# Reshaping a minibinder against a winged helix-turn-helix regulator

The target is a winged helix-turn-helix transcriptional regulator from Glutamicibacter, or possibly one domain of it.

Target sequence: MLTISSRVEVMNRLGRALADPTRSRILLSLLEEPGYPAQLARNLELSRTNVSNHLACLRGCGIVISEQEGRQTRYEISDPHIAAALLALVEVTLAVDENVPCMDSTCTVPGCCNPKEVS

Starting binder, 92 residues: HLSAAERRRERMAYLLRQLAAALDRFIPAFGARMEINRALRRYRREFRETGGDPEYGRLIREYERKLARVRARLREIKAEVREIFRQMRENQ

Here is the predicted structure of the unmutated complex.
Amino acid sequence: MLTISSRVEVMNRLGRALADPTRSRILLSLLEEPGYPAQLARNLELSRTNVSNHLACLRGCGIVISEQEGRQTRYEISDPHIAAALLALVEVTLAVDENVPCMDSTCTVPGCCNPKEVS
Amino acid sequence: HLSAAERRRERMAYLLRQLAAALDRFIPAFGARMEINRALRRYRREFRETGGDPEYGRLIREYERKLARVRARLREIKAEVREIFRQMRENQ
């Protein structure tokens, strides 16, 4: 197990995890209560496999932890500081100027760095 | 003798301090919920493995009450944070 304490590296790991709408929806659900793959899949209208893959990714990044609970695996945010950061982050309103080109050619966010990105 | 800009700056500084205080209360409350949930998992397992030992039954009920209280506390802090952000937007 690797402990990551570099501020930049933590920020980069969190940013990569959040750069997916599905993982973001899962994290917002876990911000409210711990969750189970089946319950998360039902509530978010996602497949069980899709949710499980995203949870595994979030766990690998150190953002969630899991514990076996009988036949189910329970997930929750790994650190209260991450939860506090997410709590504040969801209240942010971004003012976006769609006419200003993005400086990051690797960005896949629609309308951000690649205005012609479709799908 | 405060200008409008100085009043907005002072109001923003106040709101940022309130936000920091709310988050400082949120962190330990969230951690407490993690600990309570961990304890409940342990007590429920022991209750099953001992065939329903009343002591574990009592602990489960006690910690379910603790869980309810901390969940209510978290909800209150979340509402407080949301209101602080609303006021920050109005101060702009």

The target's site combines a nonpolar helical patch (Pro80, Ala83, Ala84, Leu87, Ala88) with charged neighbors, including Glu32, Glu33, Glu67, Arg74 and Glu91. Two binder helices lie against it.

All structures and binding effects here are model predictions, and experiments might disagree. Each mutant is built from, and compared with, the reference: the best binder so far, initially the starting design.

## M34N

Problem: Would the M34N mutant bind less well than the reference?

Solution: Yes, it is predicted to bind less well. Met34, in the binder's first helix, packs against the target's Glu76 and Pro80. Shorter, polar asparagine probably cannot replace that packing, though the mutant has no reliable placement to inspect.

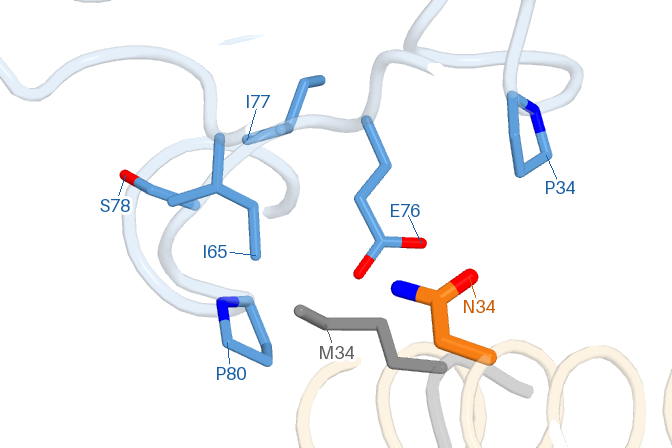
M34N near the target's Glu76 and Pro80, with the old side chain gray, the new one orange and target residues blue. Each close-up shows one of several predicted models, with close polar atoms joined by dashes; the description keeps to bonds found in a majority of the models.

## V81I

Problem: Can the V81I mutant out-bind the reference?

Solution: No, it falls short in the prediction. Val81, in the binder's second helix, rests on the target's Leu87. Isoleucine's extra carbon may fit poorly, but the modelled complex is too uncertain to tell.

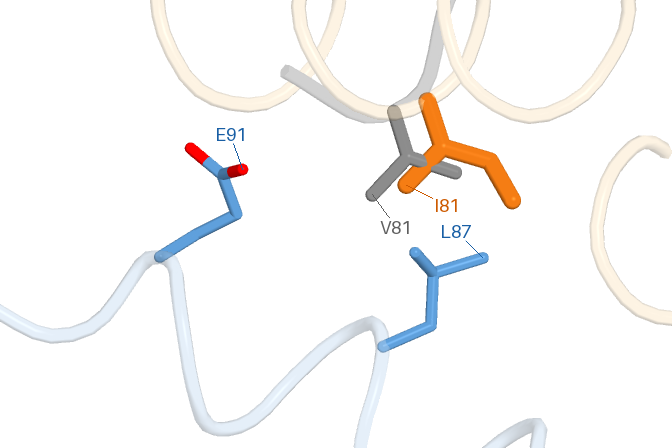
V81I with the target's Leu87 and Glu91.

## G31A and M34F

Problem: Would G31A with M34F tighten or loosen the grip on the target?

Solution: Loosen it greatly, the model predicts. The binder's Gly31 grazes the target's Pro80, where Met34 also packs. Both changes add bulk and could crowd this spot, but neither is tested alone and the mutant's position is uncertain.

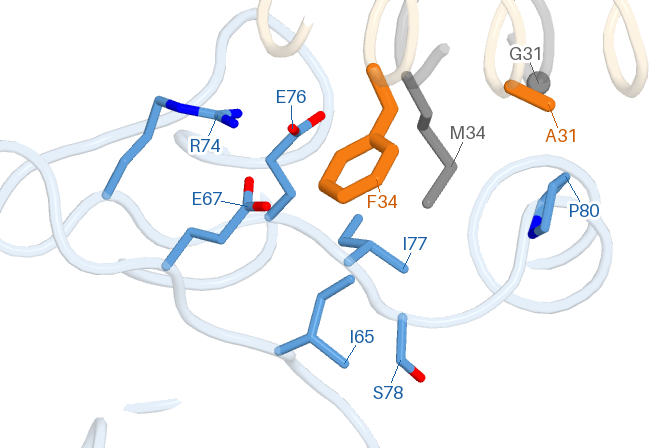
G31A and M34F near the target's Glu76 and Pro80.

## R33S and R71Q

Problem: Does the mutant with R33S and R71Q outperform the reference at binding?

Solution: No, it is expected to underperform. Both binder arginines form salt bridges with the target's Glu33, and Arg33 hydrogen-bonds to the backbone of the target's Glu32. Neutral replacements cannot pair charges, which may explain why no dependable binding arrangement emerges.

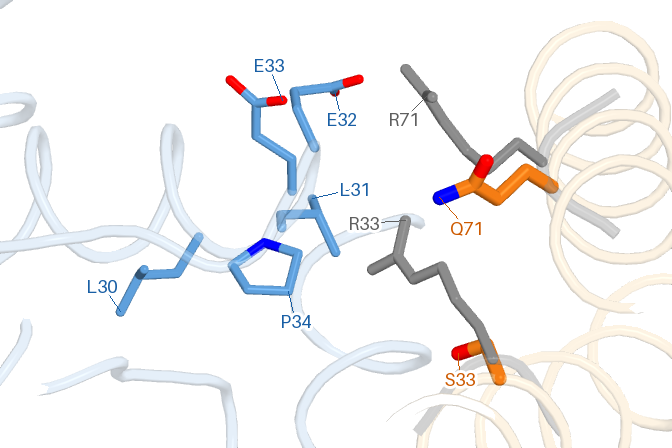
R33S and R71Q near the target's Glu32 and Glu33.

## L23F

Problem: How is binding affected by L23F?

Solution: Hardly at all, by prediction. Leu23, in the binder's first helix, only brushes the target's Ala84 and Leu87. Phenylalanine packs on both and on Ala88, yet the added contact brings no clear gain. The reference keeps leucine.

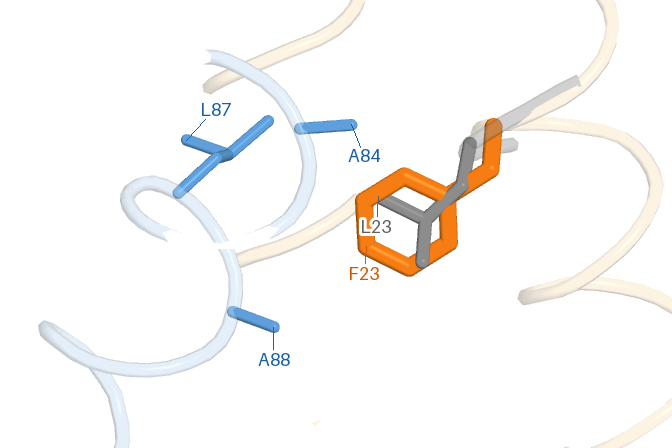
L23F with the target's Ala84, Leu87 and Ala88.

## K78M and F85G

Problem: Is there any binding benefit from K78M with F85G?

Solution: Yes, a predicted benefit, and this mutant becomes the reference. The binder's Lys78 touches the target's Leu87, pairs with its Glu32 and hydrogen-bonds to its Leu31 backbone. Methionine drops the polar bonds and packs on Glu32 and Leu87, perhaps suiting a partly greasy spot better. Gly85 gives up phenylalanine's packing on the target's Ala88 and Glu91. Neither change can be credited alone.

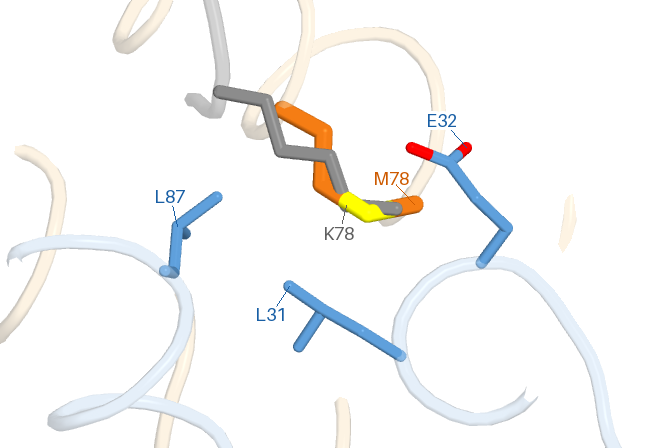
K78M with the target's Leu31, Glu32 and Leu87.

## F26Y

Problem: Would the F26Y mutant bind less well than the reference?

Solution: Yes, weaker binding is predicted. Either ring packs on the target's Ala83, Ala84 and Leu87, but tyrosine brings a hydroxyl that may be costly to bury there. The binder's Phe30 also loses contact with the target's Ile77.

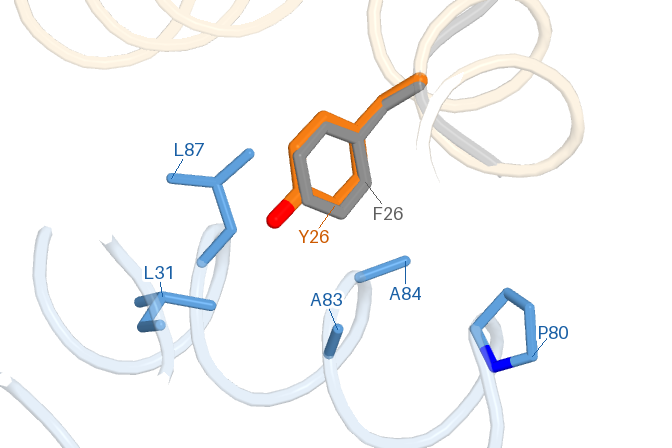
F26Y with the target's Ala83, Ala84 and Leu87.

## G31S and R71K

Problem: Can the mutant with G31S and R71K out-bind the reference?

Solution: No, it is computed to fall short. Serine, like glycine, just skims the target's Pro80. Lysine keeps the positive charge but not the salt bridge to the target's Glu33, and the binder's Arg33 loses its bridge too. Arginine's reach may matter, though G31S could contribute.

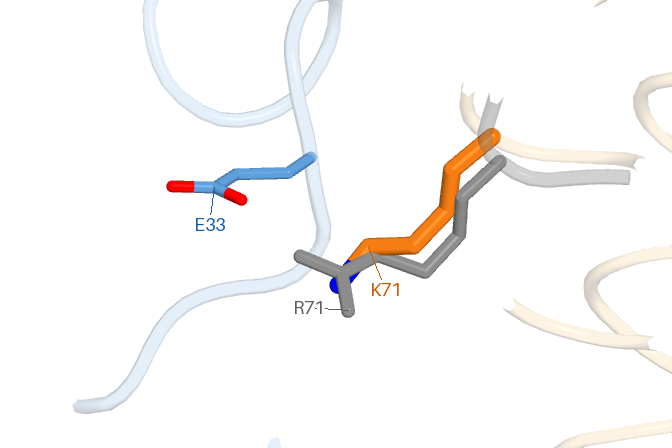
R71K with the target's Glu33.

## V81I and R89Y

Problem: Would V81I with R89Y tighten or loosen the grip?

Solution: Loosen it, according to the model. The binder's Ile81 still packs on the target's Leu87, while Tyr89 trades arginine's salt bridge with the target's Glu91 for packing on Thr93. V81I fares worse alone on the starting design, so the lost bridge need not be the cause.

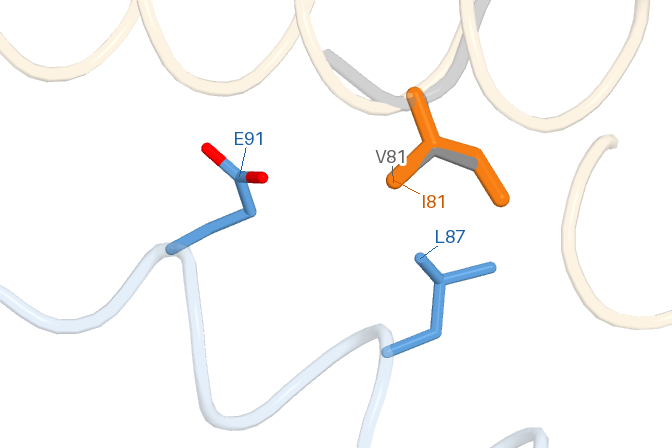
V81I beside the target's Leu87 and Glu91.

## M78N and G85R

Problem: Does the mutant with M78N and G85R outperform the reference?

Solution: No, its predicted binding is weaker. Short, polar Asn78 scarcely reaches the target's Leu87 and loses methionine's packing on the target's Glu32. The binder's Arg85 gains a hydrogen bond to the target's Ala88 backbone. Lost packing is a plausible cause, but the changes are not separated.

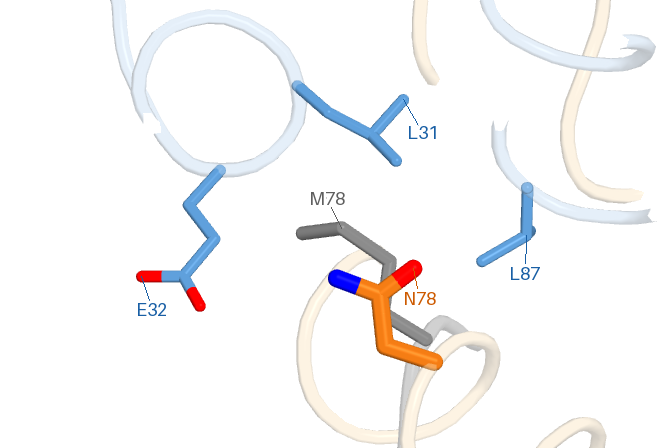
M78N with the target's Leu31, Glu32 and Leu87.

## L23F and F30L

Problem: How is binding affected by L23F with F30L?

Solution: Very negatively, in the prediction. The binder's Phe30 spans the target's Ile77, Pro80 and Ala83, whereas smaller leucine keeps only Pro80. Phe23 again broadens its packing, and the binder's Arg33 and Arg89 lose their salt bridges. Since L23F alone is neutral on the starting design, F30L is the likelier cause.

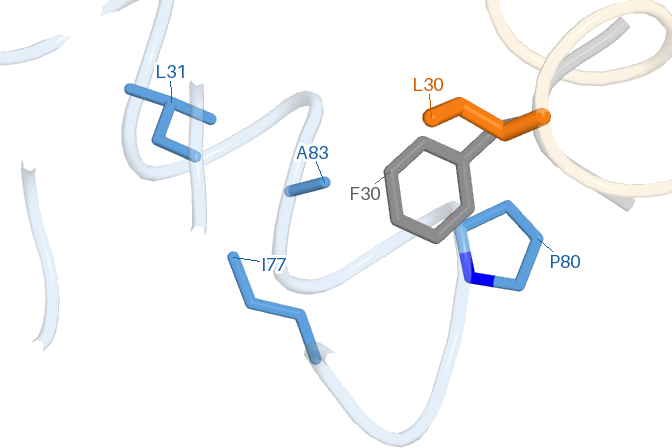
F30L with the target's Ile77, Pro80 and Ala83.

## R33Q and R75F

Problem: Is there any binding benefit from R33Q with R75F?

Solution: None, the pair is a predicted liability. Both binder arginines pair with the target's Glu33, and Arg33 also rests on its Pro34. Neither replacement keeps a lasting contact, again suggesting that this glutamate favors positive partners.

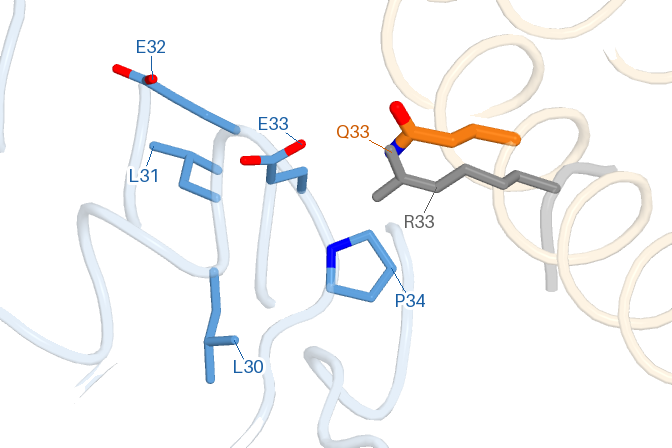
R33Q near the target's Glu33 and Pro34.

## A32E and N37F

Problem: Would the mutant with A32E and N37F bind less well than the reference?

Solution: No, it is predicted to bind better, and it becomes the reference. The binder's Asn37 touches and hydrogen-bonds to the target's Arg74. Phenylalanine loses the bond but packs on both Arg74 and the target's Pro34, residues that often suit aromatic rings. Binder position 32 makes no steady contact either way, although an indirect contribution remains possible.

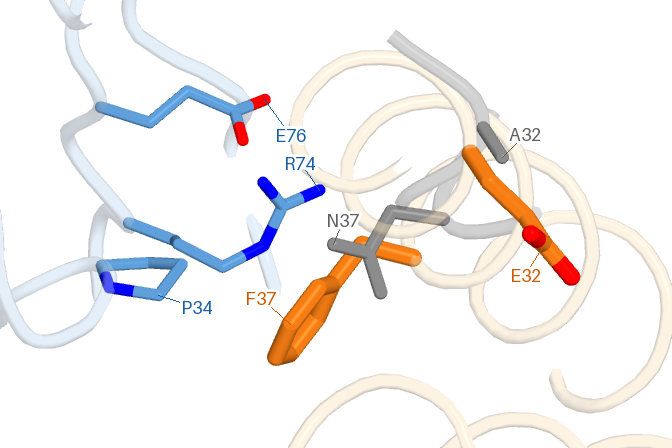
N37F and A32E, with the target's Pro34 and Arg74.

## I27Y and M78I

Problem: Can the mutant with I27Y and M78I out-bind the reference?

Solution: No, it falls far short in the model. The binder's Ile27 sits against the target's Pro80, His81 and Ala84, while tyrosine keeps only Pro80. Ile78 retains methionine's partners. A poorly fitting ring at 27 is therefore the more visible suspect, though it is not tested alone.

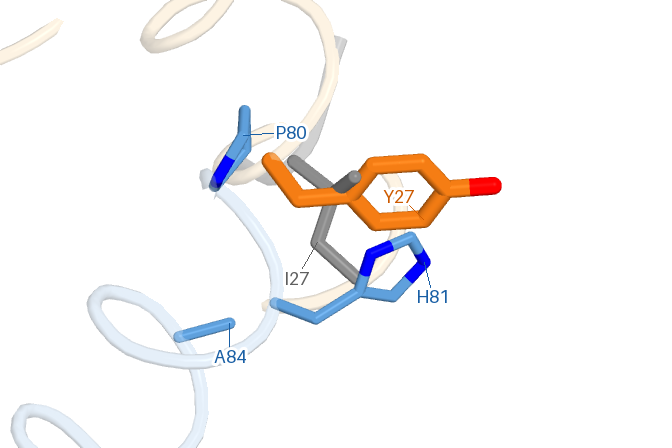
I27Y with the target's Pro80, His81 and Ala84.

## A20E and F37R

Problem: Would A20E with F37R tighten or loosen the grip?

Solution: Loosen it sharply, by prediction. The binder's Arg37 keeps phenylalanine's packing partners and gains a salt bridge with the target's Glu76, but puts positive charge close to the target's Arg74. Repulsion may outweigh the bridge. Binder position 20 has no steady contact, and its share is unknown.

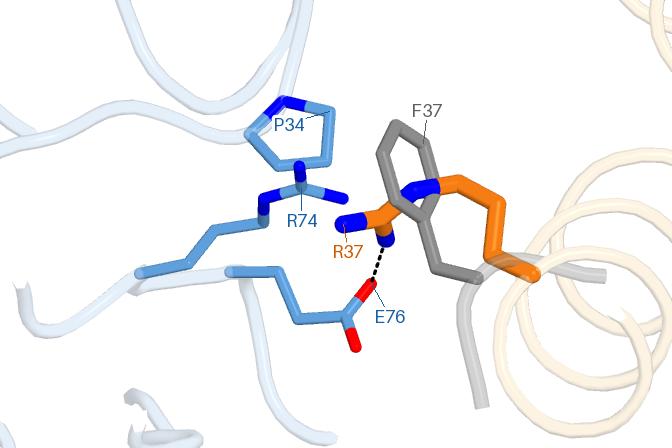
F37R with the target's Pro34, Arg74 and Glu76.

## P28E

Problem: Does the P28E mutant outperform the reference at binding?

Solution: Yes, it is predicted to, and it becomes the reference. Neither residue steadily touches the target, so direct contacts do not explain this. Proline disrupts helical hydrogen bonding, and replacing it may steady the binder's first helix. Elsewhere, the binder's Leu19 gains packing on the target's Val92, while Arg89 loses its salt bridge.

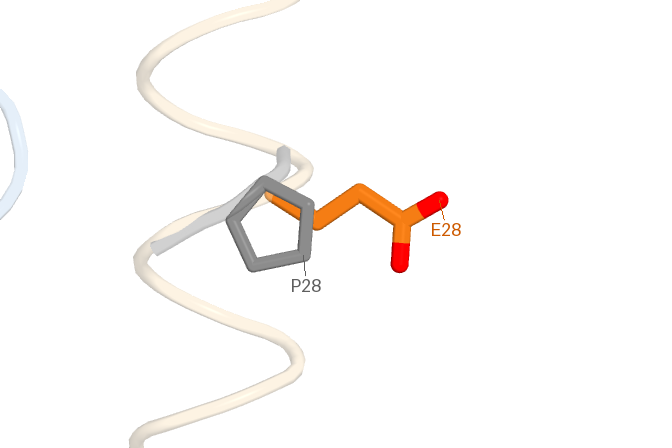
P28E, with no target residue close enough to be drawn.

## R71D

Problem: How is binding affected by R71D?

Solution: The predicted effect is strongly negative. The binder's Arg71 packs and pairs with the target's Glu33, whereas aspartate makes no lasting contact, and the binder's Arg33 loses its bridge as well. This lone change supports the inference that Glu33 favors a long, positive partner here.

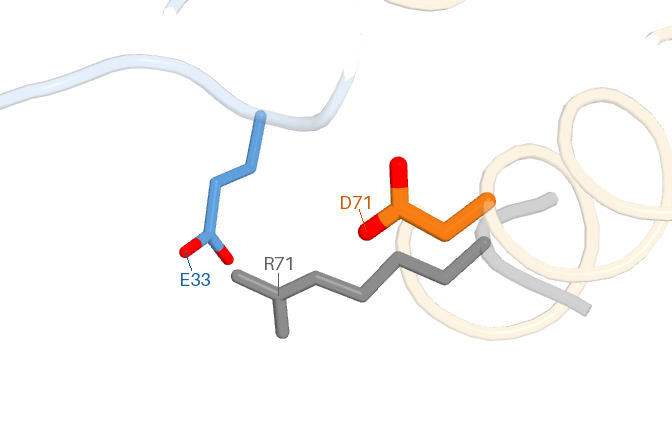
R71D with the target's Glu33.

## L19F and M34W

Problem: Is there any binding benefit from L19F with M34W?

Solution: None, the model predicts a severe liability. The binder's Phe19 contacts the target's Ala88 and Glu91 instead of Val92. Trp34 abandons methionine's place on the target's Glu76 and Pro80 for Ile65. The rigid ring may not fit, although L19F could share responsibility.

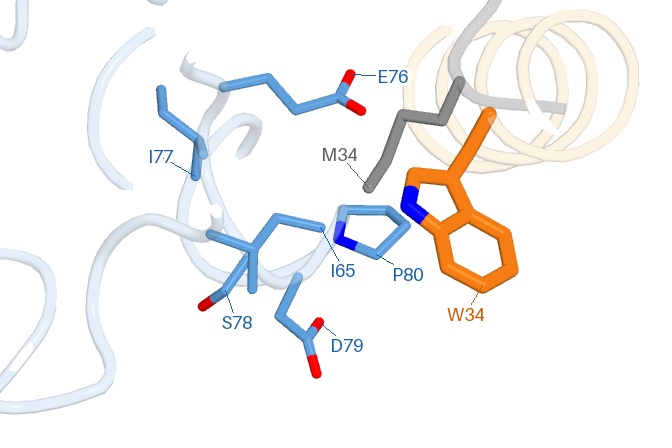
M34W with the target's Ile65, Glu76 and Pro80.

## F30M and M88W

Problem: Would the mutant with F30M and M88W bind less well than the reference?

Solution: Yes, it is expected to bind less well. The binder's Met30 keeps phenylalanine's contacts with the target's Ile77, Pro80 and Ala83, and Trp88 packs on the target's Val92, which Met88 only grazes. These contacts do not explain the decline, though a flexible chain may fill position 30 less snugly than a ring.

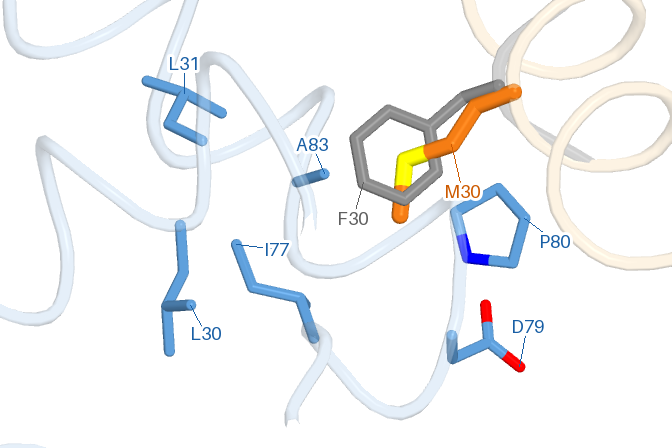
F30M with the target's Ile77, Pro80 and Ala83.

## The final design

The best design carries P28E, A32E, N37F, K78M and F85G. It is predicted to bind far better than the start, with a confidently modelled interface.

Final sequence: HLSAAERRRERMAYLLRQLAAALDRFIEAFGERMEIFRALRRYRREFRETGGDPEYGRLIREYERKLARVRARLREIMAEVREIGRQMRENQ

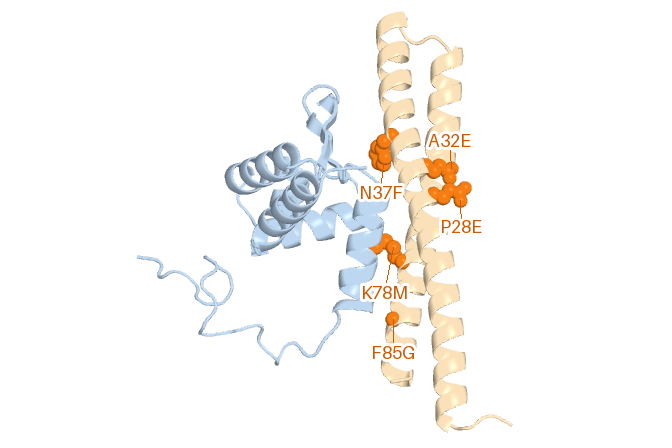
The final complex, with the target pale blue, the binder pale orange and side chains that differ from the start as orange spheres.

## What this target wants from a binder

The predictions favor closely fitted nonpolar side chains over the target's patch from Pro80 to Leu87: binder Phe26, Ile27, Phe30, Met34, Met78 and Val81. They also favor an aromatic residue at binder position 37, against the target's Pro34 and Arg74.

Around this core, they favor arginines at binder positions 33 and 71, facing the target's Glu33. The final model also sets the binder's Arg38 and Arg41 against the target's Glu67, and Arg82 and Arg89 against Glu91, though none of these is changed alone.

On the binder, the predictions disfavor polar replacements at 26 and 34, isoleucine at 81, negative charge at 71 and proline at 28. More tentatively, since the evidence comes from paired changes, they discourage large rings at 27 and 34, smaller side chains at 30, and positive charge beside the target's Arg74. Added contact alone does not ensure better predicted binding.